Sequence changes in a minibinder against a DUF6647 domain-containing protein

A helical tryptophan, touched by both a methionine and a leucine of the starting binder, marks this site on the target, a DUF6647 domain-containing protein from Pseudomonadota. The 79-residue minibinder meets the site with two helices and an N-terminal loop. All structures and binding effects described here are computed predictions, not measurements.

Target sequence: MQDLLTVMAIWLSVNFGLPAIDEKPRIEFVSAARMAEVRRERLAAERSHGVVEIGQGTSPDTGHEFHAIYDDVSRTIYLPSDWTPASSAHVSMLLHEMVHHLQNAGALKYECSEARERPAYQAQARWLELFGKKLEEEFKIDPMTILVRTSCMY

Starting binder: NDDDDNLDTFYVPPLQRKKFIRQALDAIATLIDQIEDLIAAIASGKLSKGETKETADETKHKLGMIKLLIRSIRKLLRQ

Folding the sequences together gives this model.
């Protein structure tokens, strides 16, 4: 795990200009029930900051939130308990959350939460392409859903 | 040439370049050792059919990561 995080940190900094951060995130492998609990806690925290709920009813339960979550307060990446380094899709989930760790630890500022998601999806898609895979196919995500998740709503 | 343009856009200061190259080389060495262990597991004949496939897929992933690191080192050396 620690070697994989080092590879990702180097690759993300060199190829996407993300901050060079030595601190690695904590990794926790959690059940689907615990993942749903973590998601609810994270959403409640965002609402306390007055964030408008975007994409209401457009995120299926099998979408991004049940794959992996980064908690910026604890600097922890939560992965499904069946996560394996043998799966290109699973590794790309970790890469997506590693982007959020670098954004958080580097104190990067974004116009909206969707703008923060855009580099994570871009890096994830590029990583998968290098292994002969396509993001939308691997996760069965409609391309319009990615557009909505990565575009600030005005 | 888009990768070369992106590398020029994402300048890395000289001291950080040296650190990244050192870390990338150390990661390559570790990945090679891990790949040797995975190949030895396959060659043992003790893995199930499913375990063999999973081990081979993990090996391919680690080889891909070595390639990514080499490309990143080359980008850093071109600055």
């Amino acid at each position: 795990m620690q070697d994989l995080l080092t590879v990702m940190a180097i690759w993300l900094s060199v190829n996407f200009g993300l901050p060079a951060i030595d601190e690695k995130p904590r990794i926790e492998f959690v059940s689907a029930a615990r993942m749903a609990e973590v998601r609810r806690e994270r959403l409640a925290a965002e609402r306390s900051h007055g964030v408008v709920e975007i994409g209401q009813g457009t995120s299926p339960d099998t979408g991004h939130e049940f794959h992996a979550i980064y908690d910026d307060v604890s600097r922890t990446i939560y992965l499904p308990s069946d996560w394996t380094p043998a799966s290109s899709a699973h590794v790309s989930m970790l890469l997506h959350e590693m982007v959020h760790h670098l954004q958080n630890a580097g104190a990067l500022k974004y116009e909206c939460s969707e703008a923060r998601e855009r580099p994570a999806y871009q890096a994830q898609a590029r990583w998968l392409e290098l292994f002969g895979k396509k993001l939308e196919e691997e996760f069965k995500i409609d391309p319009m859903t990615i557009l909505v998740r990565t575009s600030c709503m005005y | 040439n888009d990768d070369d343009d992106n590398l020029d856009t994402f300048y890395v200061p000289p001291l950080q370049r040296k650190k990244f190259i050192r870390q990338a080389l150390d990661a390559i060495a570790t990945l090679i050792d891990q790949i040797e262990d995975l190949i030895a597991a396959i060659a043992s004949g003790k893995l199930s059919k499913g375990e063999t496939k999973e081990t081979a897929d993990e090996t391919k992933h680690k080889l891909g990561m070595i390639k990514l690191l080499i490309r990143s080192i080359r980008k850093l050396l071109r600055q």

That tryptophan is target Trp127. Binder helix 2 lies across it and the target's Leu4, Val7, Trp11, Val14 and Phe131, and reaches the loop around target Ala86. Helix 1 runs past target Asp3, Ile10, Ala20 and Asp22. Each mutant makes one change to the template, the best design at that point.

Mutant 1: H61I; predicted classification: affinity-enhancing. Binder His61, on helix 2, rests against target Ser87, Ser88 and Phe131 and hydrogen-bonds to Ser88. Isoleucine gives up the hydrogen bond but keeps those neighbours and adds target Ala86. A compact nonpolar side chain probably suits the space beside Phe131 better than a polar ring. Ile61 enters the template.

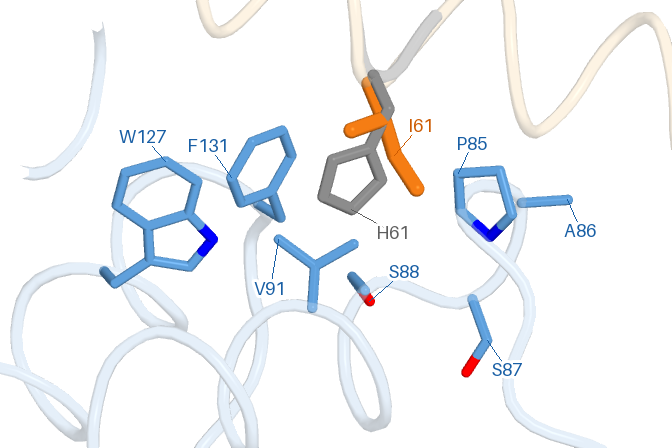
H61I, with the old side chain in gray, the new one in orange and target residues, including Ala86, Ser87, Ser88 and Phe131, in blue. Here and below, any dashes link polar atoms that lie close in one sampled model; some don't hold up in repeat predictions, and the text doesn't count them.

Mutant 2. With Q16I, binding is expected to decrease relative to the template. Binder Gln16, on helix 1, lies against target Ala20, which isoleucine only grazes. Binder Phe20 also loses target Ile10, and binder Glu54 loses target Ala86. The shorter, branched side chain may lack the reach and shift how the binder sits. Gln16 stays.

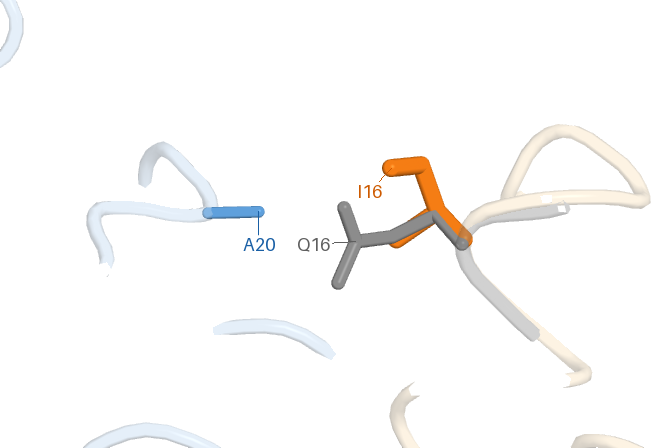
Q16I beside target Ala20.

Mutant 3. Comment on F10P: seems not to matter for predicted binding. In the binder's loop, proline covers target Asn15, Phe16 and Gly17 as phenylalanine does, so the aromatic ring appears dispensable. Elsewhere, binder Gln23 gains target Ile10, while binder Gln16, Phe20 and Lys75 lose target Ala20, Ile10 and Val14, respectively. The template keeps Phe10.

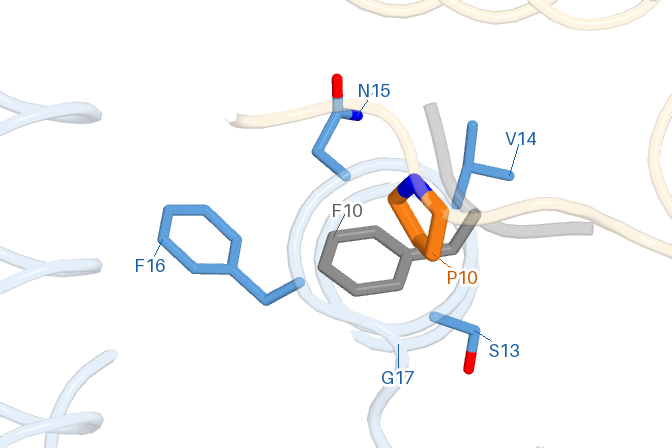
F10P along the target stretch from Ser13 to Gly17.

Mutant 4. Compared with the template, the binder carrying I61Y shows a large loss of predicted affinity. Tyrosine keeps target Ser88 and Phe131 but trades Ala86 and Ser87 for Val91 and Trp127. Binder Glu54 and Asp57 come off target Ala86, and binder Gln34 loses its hydrogen bond to target Asp3. The bulky ring plausibly pries helix 2 away from the target loop. Ile61 is retained.

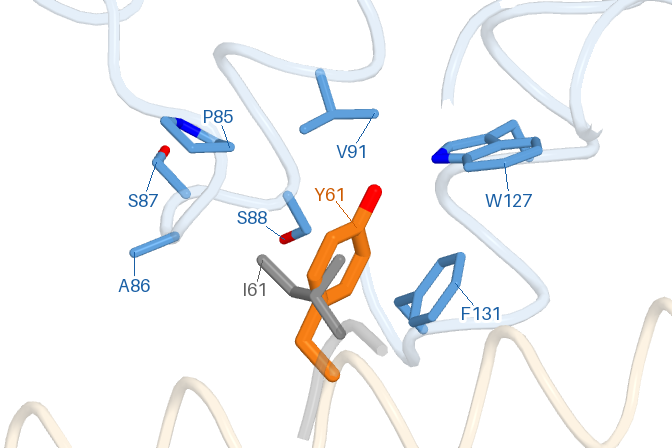
I61Y among target Ala86, Ser88, Val91, Trp127 and Phe131.

Mutant 5. Applied to the template, L7R is predicted to be binding-neutral. Binder Leu7 only brushes target Arg126, and arginine puts a second positive charge near it. Binder Glu54 also loses target Ala86. A mobile, solvent-exposed loop may soften the repulsion. The change is not kept.

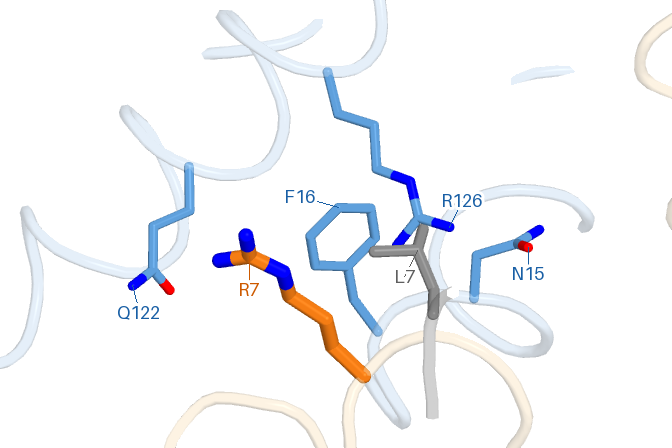
L7R near target Asn15, Phe16, Gln122 and Arg126, with the old binder superposed on the new pose.

Mutant 6: F10Y; predicted classification: affinity-neutral. Tyrosine sits on target Asn15, Phe16 and Gly17 just as binder Phe10 does, and its hydroxyl finds no new partner. Together with the proline mutant, this suggests that quite different rings can cover this patch. Phe10 stays.

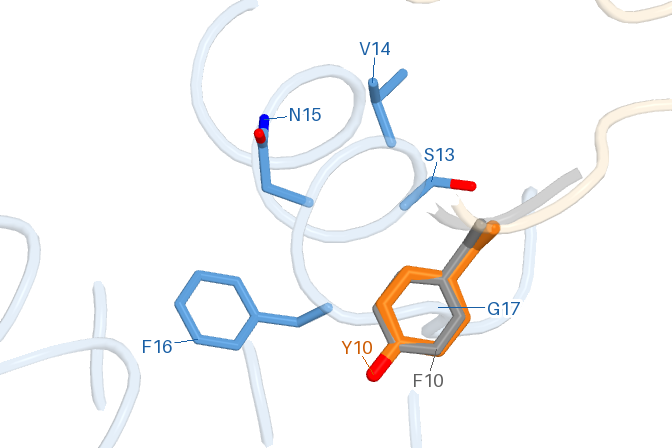
F10Y with target Asn15, Phe16 and Gly17.

Mutant 7. Once S72W is introduced, binding is expected to fall sharply relative to the template. Binder Ser72, on helix 2, fits against target Val14 and hydrogen-bonds to target Asn15. With tryptophan there, the binder cannot be placed reliably, so its new contacts are unknown. The helices likely pass too close together to admit an indole ring. Ser72 remains.

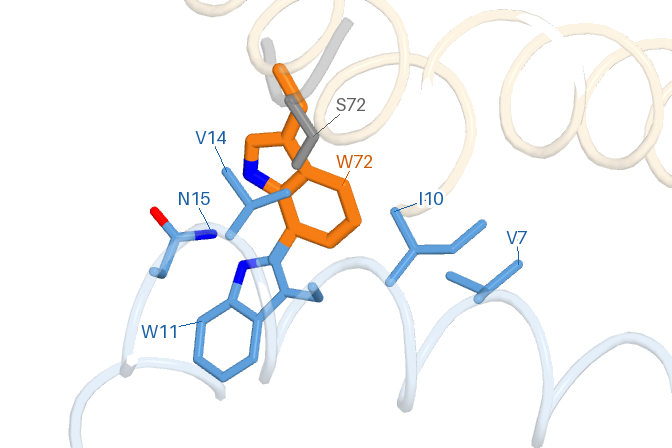
S72W with target Val7, Ile10, Trp11, Val14 and Asn15.

Mutant 8. Comment on E54Q: appears to make no difference to modelled binding. Binder Glu54, on helix 2, leans on target Ala86, whereas glutamine makes only marginal contact. Neither the charge nor this peripheral packing seems to contribute much. The template is unchanged.

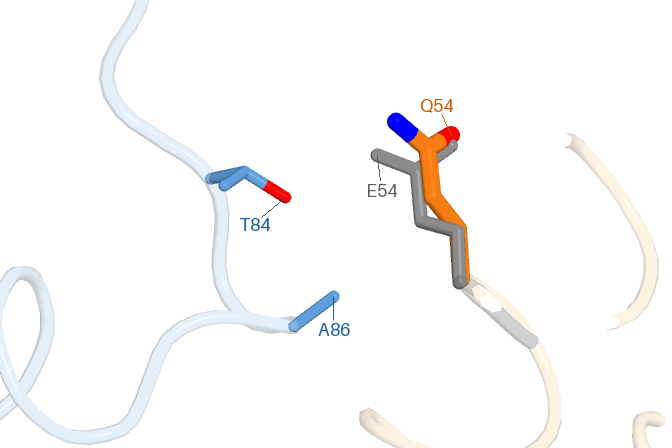
E54Q beside target Thr84 and Ala86.

Mutant 9. Against the template, the binder carrying L76I shows a large drop in computed affinity. Both side chains contact target Val14 from helix 2. The shifts elsewhere, at binder Gln16, Phe20, Gln23 and Lys75, match those of the neutral F10P mutant, so the contacts do not explain the drop. Branching next to the backbone may fit this helical position poorly. Leu76 stays.

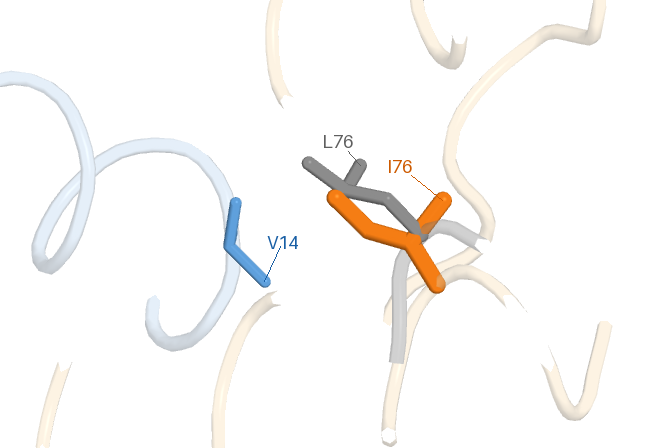
L76I beside target Val14.

Mutant 10. On the template, L7W is modelled as binding-neutral. Tryptophan lies against target Arg126, which binder Leu7 hardly reaches, while binder Glu54 loses target Ala86. Indole rings often pair well with arginine, but a contact made from a flexible loop may be worth little. Leu7 is retained.

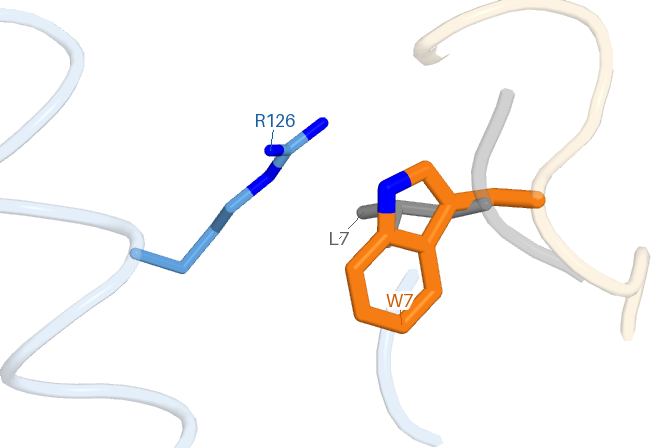
L7W beside target Arg126.

Mutant 11: L69F; predicted classification: strongly affinity-reducing. Binder Leu69, on helix 2, nestles against target Val7 and Ile10. The phenylalanine mutant yields no trustworthy bound arrangement. Both residues are hydrophobic, so the size and rigid shape of the ring are the likely problem. Leu69 stays.

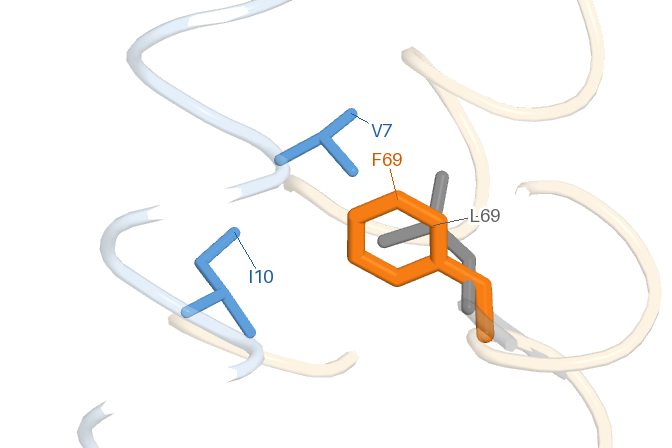
L69F with target Val7 and Ile10.

Mutant 12. With D8P, binding is expected to increase relative to the template. Binder Asp8 has no consistent target partner, and proline only skims target Val14 and Asn15. The larger differences lie nearby in the loop: binder Asp5 and Asn6 gain backbone hydrogen bonds to target Arg126, and binder Leu7 settles on target Trp11. On helix 2, Asp57 loses target Ala86. Proline restricts the backbone and may hold the loop in a shape that lets its neighbours engage. Pro8 joins Ile61 in the template.

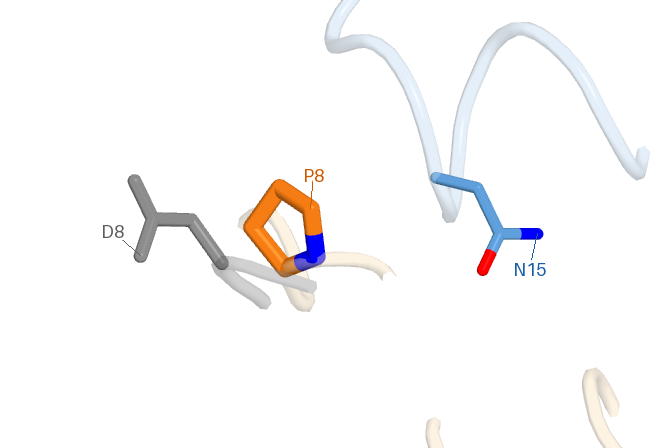
D8P near target Asn15.

Mutant 13. Comment on Q23L: seems to leave predicted binding where it is. Binder Gln23, on helix 1, is at the edge of contact with target Thr6 and Ile10, and so is leucine. Added hydrophobicity presumably earns little without closer packing. Gln23 remains.

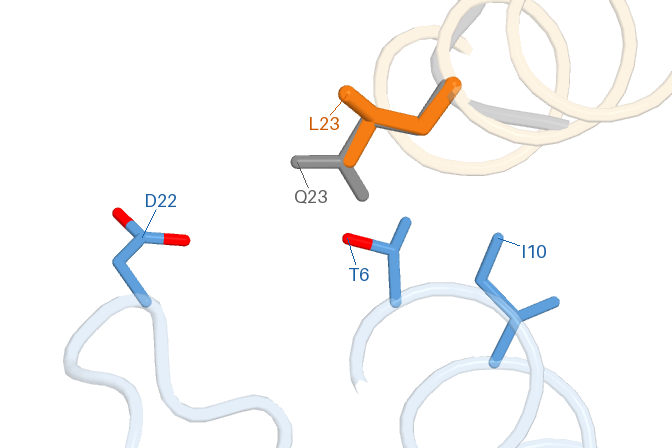
Q23L with target Thr6, Ile10 and Asp22.

Mutant 14. Compared with the template, the binder carrying T30S shows essentially no change in predicted affinity. Binder Thr30, on helix 1, rests on target Asp3, whereas serine hydrogen-bonds to it. Binder Asp57 also regains target Ala86. The hydrogen bond may simply offset the packing lost with the methyl group. Thr30 stays.

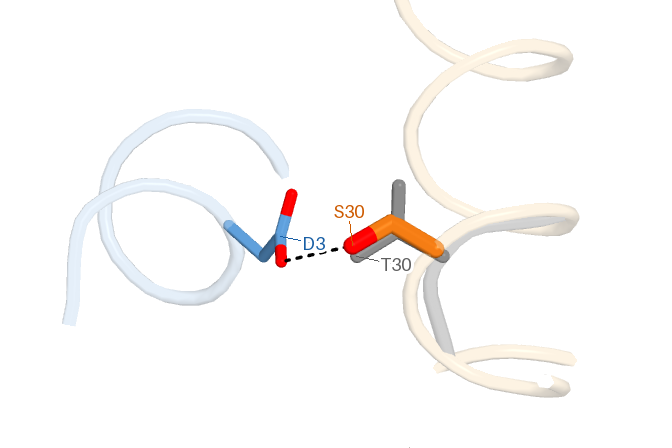
T30S beside target Asp3.

Mutant 15. Applied to the template, L69W is predicted to disfavor binding strongly. Binder Leu69 fits against target Val7 and Ile10, but tryptophan, like phenylalanine, leaves no dependable model of the complex. The two results suggest a snug aliphatic space with no room for an aromatic ring. Leu69 is retained.

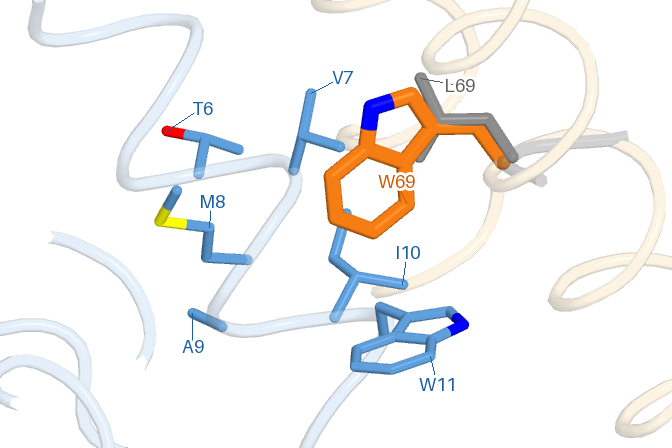
L69W superposed on the earlier design's pose, with target residues Thr6 through Trp11.

Mutant 16: K60E; predicted classification: affinity-neutral. Binder Lys60, on helix 2, makes only glancing contact with target Phe131, as does glutamate. Neither has a charged target partner, which probably explains why reversing the charge matters so little. The change is not carried forward.

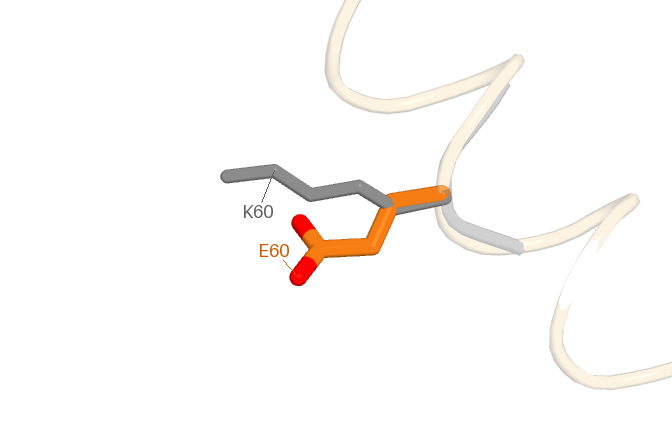
K60E, with no target residue close enough to be drawn.

The best design of the series carries H61I and D8P. It ranks far above the starting binder in predicted binding, and its interface is modelled with confidence.

Final binder: NDDDDNLPTFYVPPLQRKKFIRQALDAIATLIDQIEDLIAAIASGKLSKGETKETADETKIKLGMIKLLIRSIRKLLRQ

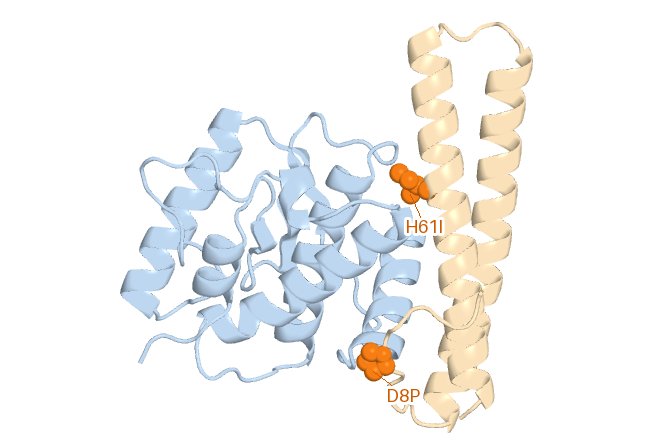
The whole final complex, with the target in pale blue, the binder in pale orange and the side chains changed by D8P and H61I as orange spheres.

For this target, the predictions favor a closely fitted, mostly aliphatic face on helix 2. Binder Ile61 sits between target Ala86 and Phe131, where it outranks both histidine and tyrosine. Binder Leu69 meets target Val7 and Ile10, while the binder's small Ser72 and its Leu76 meet target Val14. Binder Met65 and Leu68 cover target Trp127, and binder Lys75 hydrogen-bonds to target Asn15, though no mutant tests these positions.

On helix 1, the predictions prefer glutamine to isoleucine at position 16, opposite target Ala20. The packing of binder Phe20 and the salt bridge from binder Lys19 to target Asp22 are present but untested. In the loop, they favor proline at position 8, apparently because it brings neighbouring residues onto target Trp11 and Arg126. The changes tried at binder positions 7, 10, 23, 30, 54 and 60 are about neutral, although those at 7 and 10 precede Pro8. The changes most to avoid, by predicted binding, are all on helix 2: large aromatic side chains at 61, 69 and 72, and isoleucine at 76.